The target is an EthD domain-containing protein from Actinomycetota.

Target sequence: MFKAVVLWERAPDADWYARHTELCKQVPGVTFRAGRILGSPAGKPDREQYAEFEFADRESFDRGMSSMEMGAAVEDGQTQGIPFHVYFVEVA

Starting nanobody, numbered sequentially along the chain: QVQLQESGGGLVQAGGSLRLSCAASGSLTEFAVNGWYRQAPGKQRELLASINSRGTTAYADSVKDRFTISRDNAKNTVYLQINSLKPEDTAVYYCNSIDTDEDALNVMYWGQGTQVTVSS

Structure prediction before any mutation:
């Protein structure tokens, strides 16, 4: 199982983010999940919004990440001027 | 840190062809996705084609019959072959790279752009 994990430094506007997630759900082969980061035992978290794009295997990950829909979602995410960080994960 | 440099743009007559190049300096992971975009005056930037290091490609419907994206992993270079050019293809063409960088705040890198002008 492969994921692209997205951590936003600040939470985007909720109404905008709801519309943004509709683009994210259109990525072929994806299970998309998102949520607010509730906190950290270490203090105020430096990331406030979580998202993940989950794919069943490497082939579906390659197809999803290279898709037109993913490109649109990333470009849309950059319109808000909020830094986000992406991690590619193979889940053991 | 990755830097991207486009080349191969210019003036071409309708029906002609160009090969655009995007050279990446720095290290790209095996998970990098490279794309070609264009932006015409007064229009939003649009994604044309993408490719990953494993050769997986995607194309916008508007260009899939005329444009071909390819990648030379040894040269760390991505190409866009643009054929049967029309005046409507006149735009600044940009390459980008989406990759993982655990220390970076930006995961998407852009080149400076190369002008393509198609005369009738």
């Amino acid at each position: 199982m492969f994921k692209a994990v997205v951590l936003w430094e600040r939470a985007p506007d909720a109404d905008w983010y709801a519309r943004h997630t509709e683009l994210c759900k259109q990525v072929p082969g994806v299970t998309f999940r998102a949520g607010r980061i509730l906190g950290s035992p270490a203090g105020k978290p430096d990331r406030e919004q979580y998202a993940e794009f989950e794919f069943a295997d490497r082939e579906s990950f390659d197809r999803g990440m290279s898709s037109m829909e993913m490109g649109a979602a990333v470009e849309d995410g950059q319109t808000q001027g909020i830094p986000f960080h992406v991690y590619f994960v193979e889940v053991a | 840190q990755v830097q991207l440099q486009e080349s191969g743009g210019g003036l071409v007559q309708a029906g002609g062809s160009l090969r655009l190049s995007c050279a990446a300096s720095g290290s790209l992971t095996e998970f990098a996705v490279n794309g070609w975009y264009r932006q015409a005056p007064g229009k939003q930037r649009e994604l044309l084609a993408s490719i990953n290091s494993r050769g997986t490609t995607a194309y916008a419907d508007s260009v899939k019959d005329r444009f071909t994206i390819s990648r030379d992993n040894a040269k760390n270079t991505v190409y866009l072959q643009i054929n049967s050019l029309k005046p409507e293809d006149t735009a600044v063409y940009y390459c980008n790279s989406i990759d993982t960088d655990e220390d970076a705040l930006n995961v998407m890198y852009w080149g400076q752009g190369t002008q393509v002008t198609v005369s009738s």

All structures and changes in binding described here were computed, and none was measured.

The first mutant, E30D+F31G+A58G, had far lower predicted affinity than the starting nanobody. In CDR1, E30 had formed a salt bridge with target R58, and F31 had packed against target R58, F61 and F88, while A58 in CDR2 only grazed the target. The mutant could not be placed reliably. Losing the phenyl ring was a plausible cause, though the three substitutions were not separated.

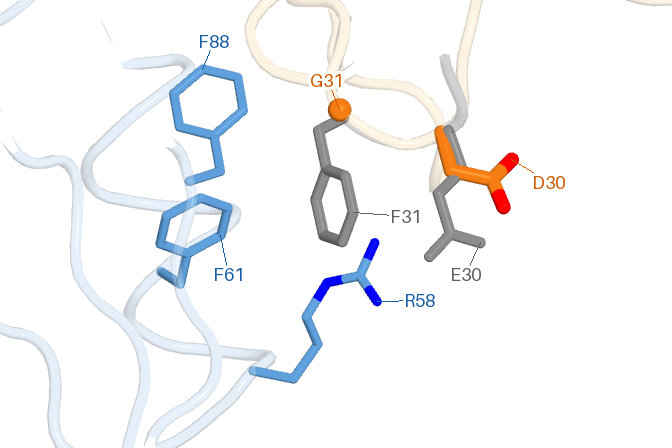
Binder F31G and E30D, overlaid on the earlier pose near target R58, F61 and F88, with old side chains gray, new ones orange and target residues blue. In every panel, a dashed line is a polar contact in that particular model; some don't hold up in repeat predictions, and the text doesn't count them.

R54K+V107W was predicted to be harmful. Lysine kept the salt bridge from CDR2 to target D62 but lost the arginine's packing against target R58. In CDR3, tryptophan added target V74 to the valine's contacts with target F84 and V86. Elsewhere, binder N52 and T56 let go of target D62 and binder R45 lost its salt bridge to target E75, which may have outweighed that gain.

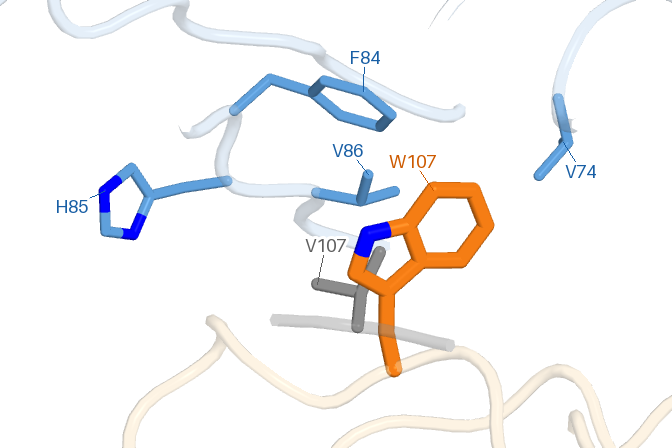
Binder V107W beside target V74, F84, H85 and V86.

R54F+A58V+T100A was expected to hurt badly, and its binding mode was uncertain. Phenylalanine could not replace the charge that binder R54 had offered target D62, and alanine shortened the CDR3 side chain that had rested on target F88. Either could have contributed.

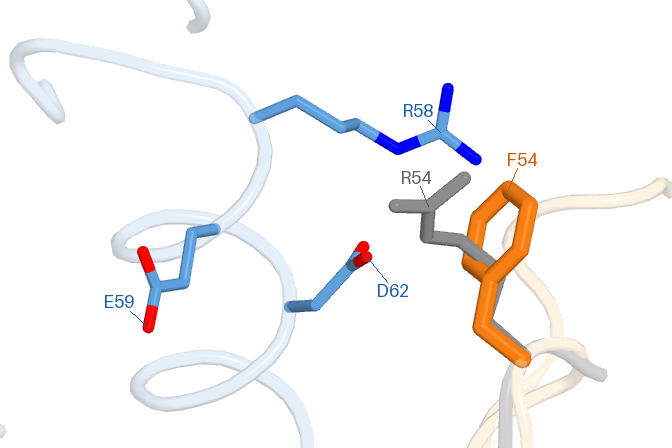
Binder R54F near target R58, E59 and D62.

With F31I+A58S+E102R, predicted affinity fell steeply, and no dependable complex emerged. Binder A58 and E102 had made little steady contact, so suspicion fell on F31. Isoleucine is hydrophobic, but it may have been a poor substitute for a flat ring against target F61 and F88.

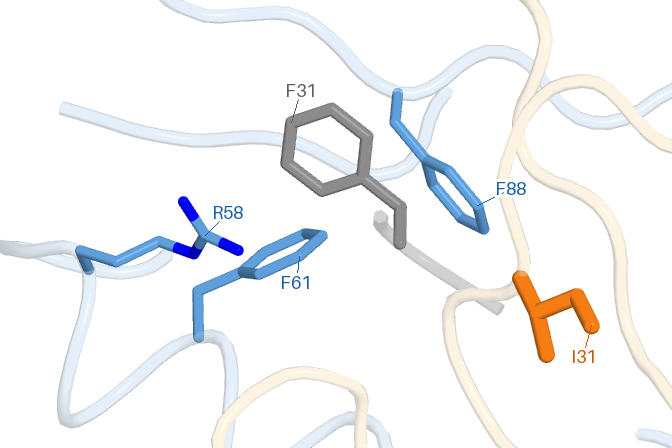
Binder F31I, overlaid on the earlier pose near target R58, F61 and F88.

R54K+T100N was predicted to be very harmful, leaving the nanobody without a clear placement. The same lysine had still reached target D62 when paired with V107W. This suggested either that the more polar asparagine at 100 sat poorly against target F88, or that the tryptophan had cushioned the earlier loss.

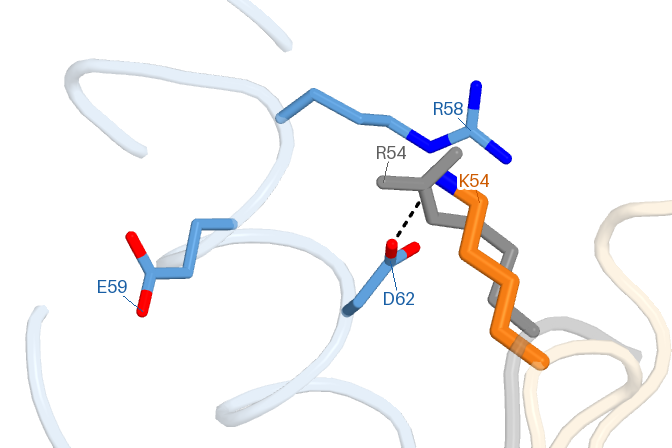
Binder R54K near target R58, E59 and D62.

Predicted affinity was also far lower for R54G+A58G, whose position on the target was unresolved. Glycine at 54 removed the side chain that had paired with target D62, and two new glycines may also have loosened CDR2.

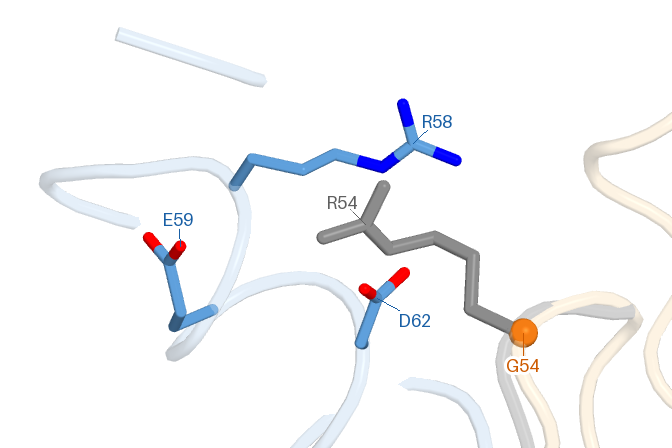
Binder R54G, overlaid on the earlier pose near target R58, E59 and D62.

F31L+S50D was expected to hurt severely and gave no trustworthy structure. Besides removing the CDR1 ring, it replaced a CDR2 serine that had hydrogen-bonded to the backbone of target S66. Aspartate normally cannot donate a hydrogen bond, and burying its charge there could have been costly.

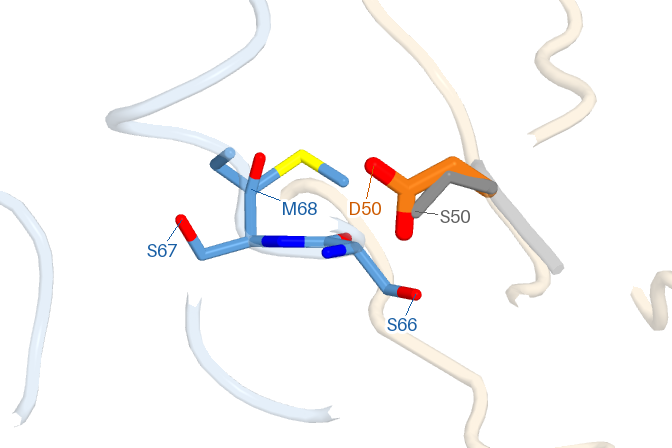
Binder S50D, overlaid on the earlier pose near target S66, S67 and M68.

I98L+V107F raised predicted affinity. Both sat in CDR3, where leucine kept the isoleucine's contact with target V74. Phenylalanine traded target F84 for V74 and F88 while keeping V86, so a larger ring appeared to suit this hydrophobic patch. Binder M108 also gained packing on target E75, although binder A104 lost a backbone hydrogen bond to target H85. The pair was carried forward in the best design so far.

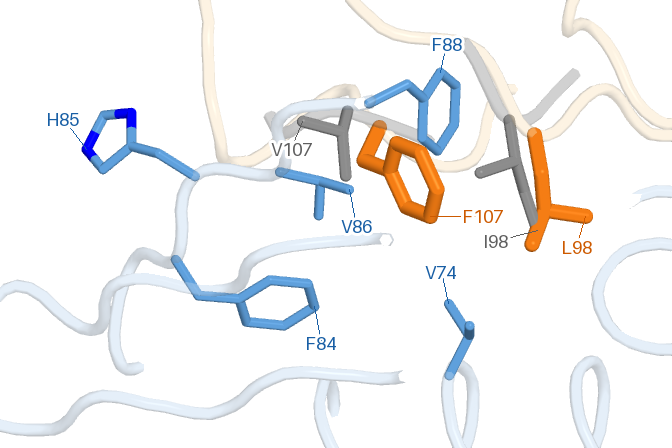
Binder V107F and I98L among target V74, F84, H85, V86 and F88.

Added to that design, V33S+F107M was predicted to be strongly harmful, and the model could not settle on a complex. In CDR1, V33 had packed on target M65 and S66, and serine offered less nonpolar surface. Methionine replaced the ring lying against target V74, V86 and F88 with a flexible chain. Both may have weakened hydrophobic packing.

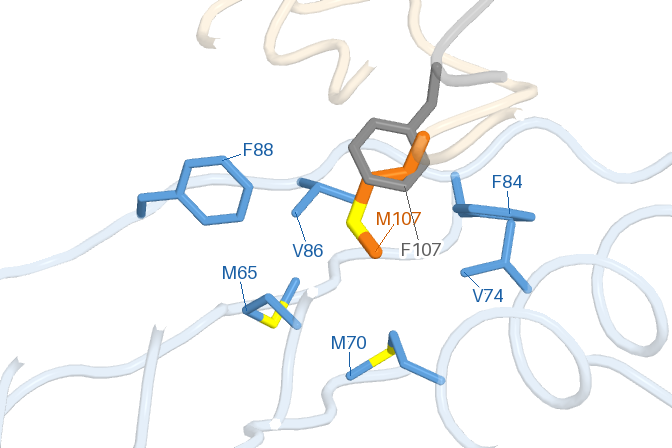
Binder F107M near target M65, V74, V86 and F88.

F31L+T100W lowered predicted affinity sharply, again without a reliable structure. Binder F31 and T100 had both touched target F88, so this mutant shrank one of its neighbors and greatly enlarged the other. The tryptophan may have crowded the site rather than making up for the missing ring.

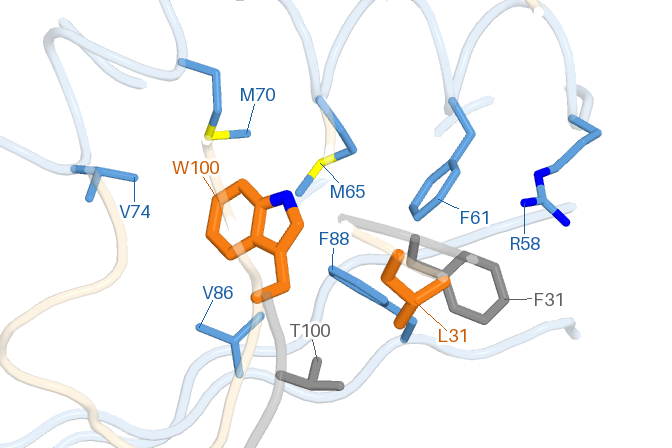
Binder T100W and F31L near target R58, F61, M65 and F88.

S50F+A58Y was expected to hurt a great deal, and its placement was doubtful. It put two aromatic rings where small CDR2 residues had faced target S66, S67 and M68. The serine's hydrogen bond was no longer possible, and there may have been too little room.

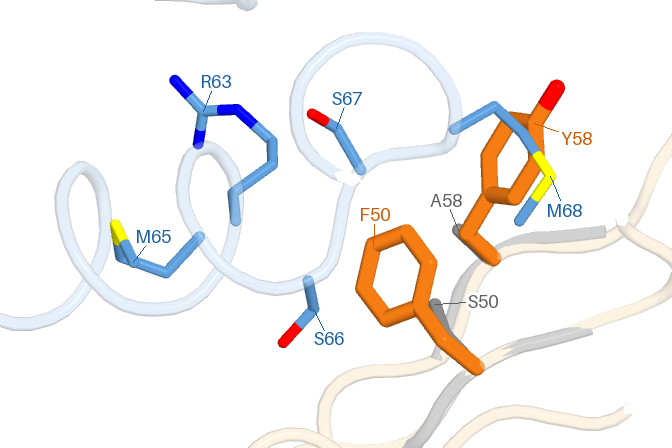
Binder S50F and A58Y, overlaid on the earlier pose near target S66, S67 and M68.

T56V+N106L was predicted to be helpful. In CDR2, valine packed on target D62 as threonine had. In CDR3, N106 had made no steady contact, whereas leucine packed against target V74, F84 and V86 and formed a backbone-to-backbone hydrogen bond with F84. That made leucine the likelier contributor, though it was not tested alone.

The surrounding contacts shifted too. Binder N52 gained a hydrogen bond to target S66, binder A58 packed on target M68, and the backbone of binder D103 bonded to target H85. Binder F31, V33 and T100 lost their packing on target R58, M65 and F88, respectively. This mutant became the best design so far.

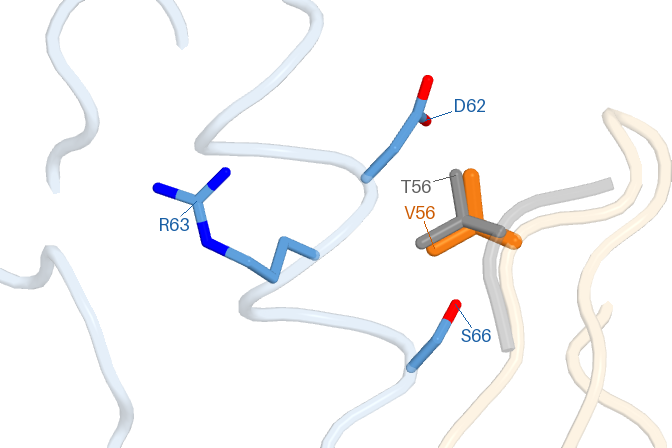
Binder T56V beside target D62, R63 and S66.

For N52S+A104G+M108L, predicted affinity dropped far below the best design so far. Serine was apparently too short to keep the asparagine's hydrogen bonds to target D62 and S66. Leucine at 108 held only target Q78, where methionine had also reached V74 and E75. Glycine at 104 kept a backbone bond with target V86 but lost packing on target Y87. A few contacts gained elsewhere did not compensate.

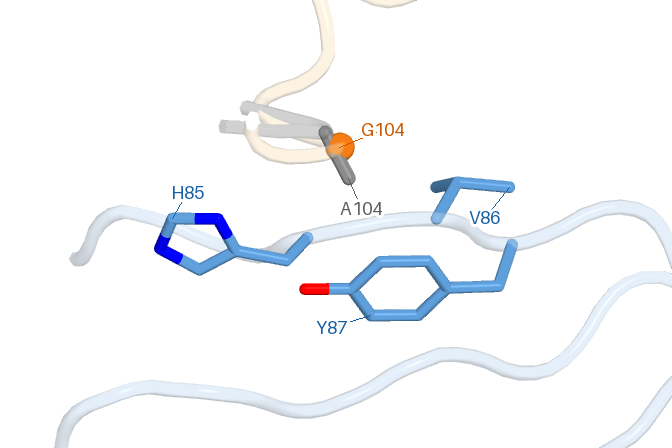
Binder A104G beside target H85, V86 and Y87.

V56W+A104F was predicted to be harmless but brought no clear gain. Tryptophan spread from target D62 onto E59 and R63, while phenylalanine kept the alanine's contacts with target V86 and Y87. Binder L105 gained packing on target F84, and binder N52 lost its bond to target S66. Both sites seemed to have room for bulk, but neither substitution was kept.

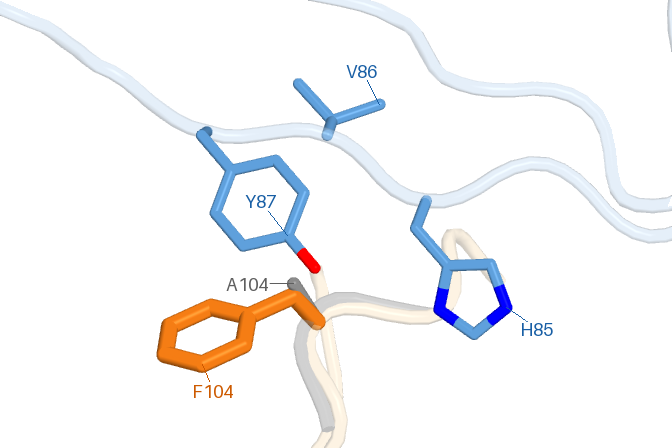
Binder A104F beside target H85, V86 and Y87.

L98I+D103N+A104G gave higher predicted affinity. The restored isoleucine still packed on target V74. The backbone at 103 now bonded to target Y87 as well as H85, and that of binder L105 gained a bond to target H85. Glycine again kept its bond with target V86 and gave up packing on Y87, while framework Y37 lost its contacts with target E75.

A more flexible CDR3, with one less negative charge, may have lain better along the target's strand. Since A104G had also appeared in a much poorer mutant, it could not be credited alone. All three substitutions were carried forward.

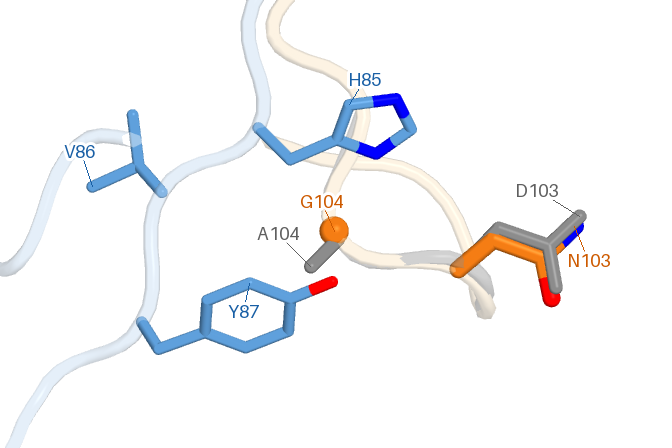
Binder A104G and D103N along target H85, V86 and Y87.

Y59F+L105S was expected to hurt. Binder position 59, in CDR2, only brushed target M68 with either ring. Serine at 105 hydrogen-bonded to target H85 but lost the leucine's packing on target P83 and H85. That nonpolar cover was probably worth more, even though binder Y37 regained its contacts with target E75.

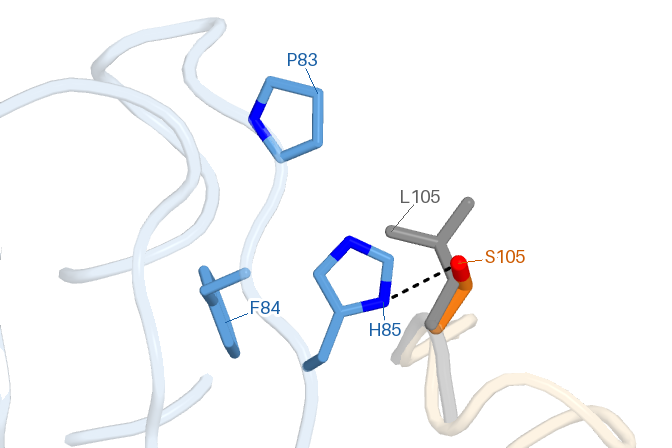
Binder L105S beside target P83, F84 and H85.

R54L+V56A was predicted to be highly harmful. Leucine scarcely reached target R58 and D62, and alanine no longer packed on D62. Removing the arginine relieved a close approach of like charges with target R58, but the lost salt bridge and packing apparently mattered more.

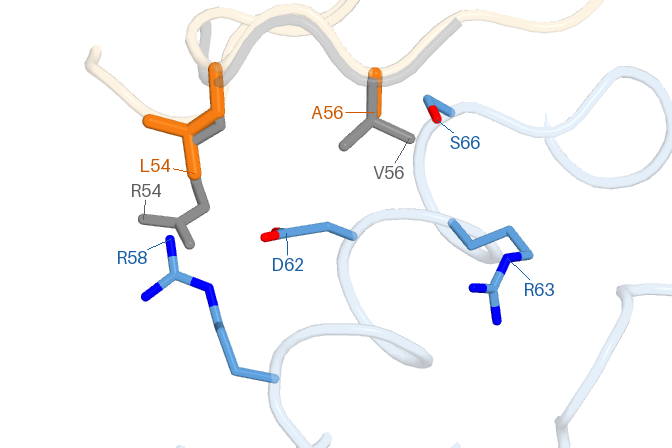
Binder R54L and V56A near target R58, D62, R63 and S66.

Predicted affinity was much lower with N103L+L106Y+M108N. Leucine at 103 kept the backbone bond to target Y87 but lost the one to H85. Tyrosine at 106 still packed on target V74, F84 and V86, though without the backbone bond to F84. Asparagine at 108 withdrew from target V74 and E75 and hardly met Q78. CDR3 thus seemed to lose its hold on both strand and helix.

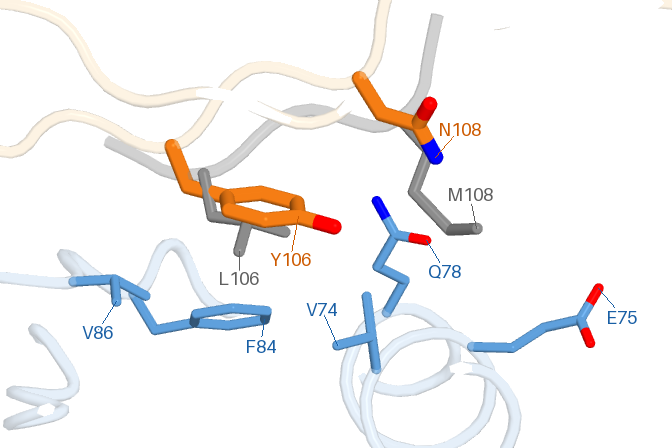
Binder L106Y and M108N near target V74, E75, Q78, F84 and V86.

S50K+N52Y+V56I was expected to hurt greatly. Lysine packed along target S66, S67 and M68, tyrosine on target D62, M65 and S66, and isoleucine on target D62 and S66. However, the hydrogen bonds from binder S50 and N52 were gone, as was the packing of binder R54 on target R58 and of binder M108 on target V74. Broader contact seemed a poor exchange for well-placed polar bonds.

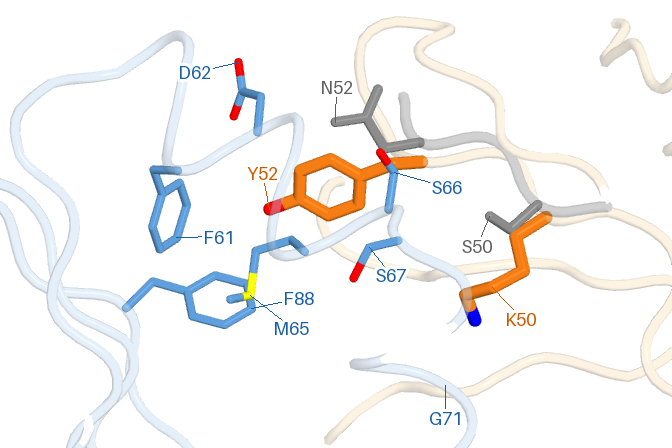
Binder N52Y and S50K near target D62, M65, S66 and S67.

The best design overall carried T56V+D103N+A104G+N106L+V107F, with position 98 back at isoleucine. Its predicted affinity was far higher than that of the starting nanobody, and its interface was modelled with confidence.

Final sequence: QVQLQESGGGLVQAGGSLRLSCAASGSLTEFAVNGWYRQAPGKQRELLASINSRGVTAYADSVKDRFTISRDNAKNTVYLQINSLKPEDTAVYYCNSIDTDENGLLFMYWGQGTQVTVSS

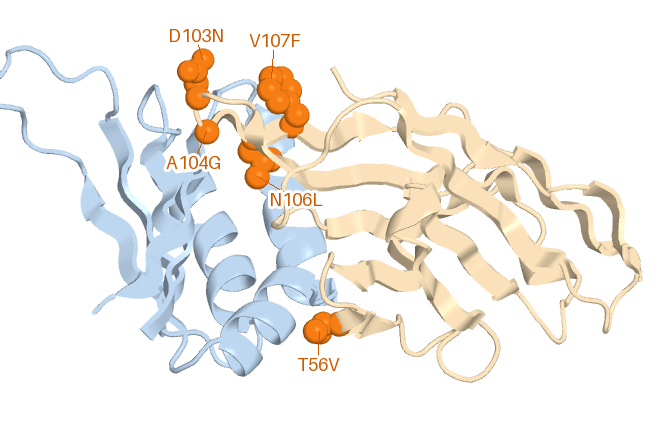
The final complex, with the target pale blue, the binder pale orange and side chains that differ from the start shown as orange spheres.

Taken together, the predictions favored a CDR3 whose backbone, from 103 to 106, hydrogen-bonded along target F84 to Y87, with asparagine at 103 and glycine at 104 in the best combination. They favored hydrophobic side chains around it: leucine at 105 on target P83 and H85, leucine at 106 on target V74, F84 and V86, isoleucine or leucine at 98 on target V74, and methionine at 108 on target V74, E75 and Q78. Phenylalanine at 107 arrived with an improvement, although it was not among the main contacts of the final model.

In CDR2, they favored arginine at 54 for the salt bridge to target D62, asparagine at 52 for hydrogen bonds to target D62 and S66, and serine at 50 for the backbone of target S66. Valine suited binder position 56, and alanine at binder position 58 joined framework L47 against target M68. In CDR1, they favored keeping phenylalanine at 31 against target F88.

Because substitutions always came in groups, the warnings were inferences too. The predictions argued against losing the ring at binder position 31, replacing R54 or M108, putting bulky or charged residues at 50, giving up the hydrogen bonds at 52, or trading the leucine at 105 for a small polar residue.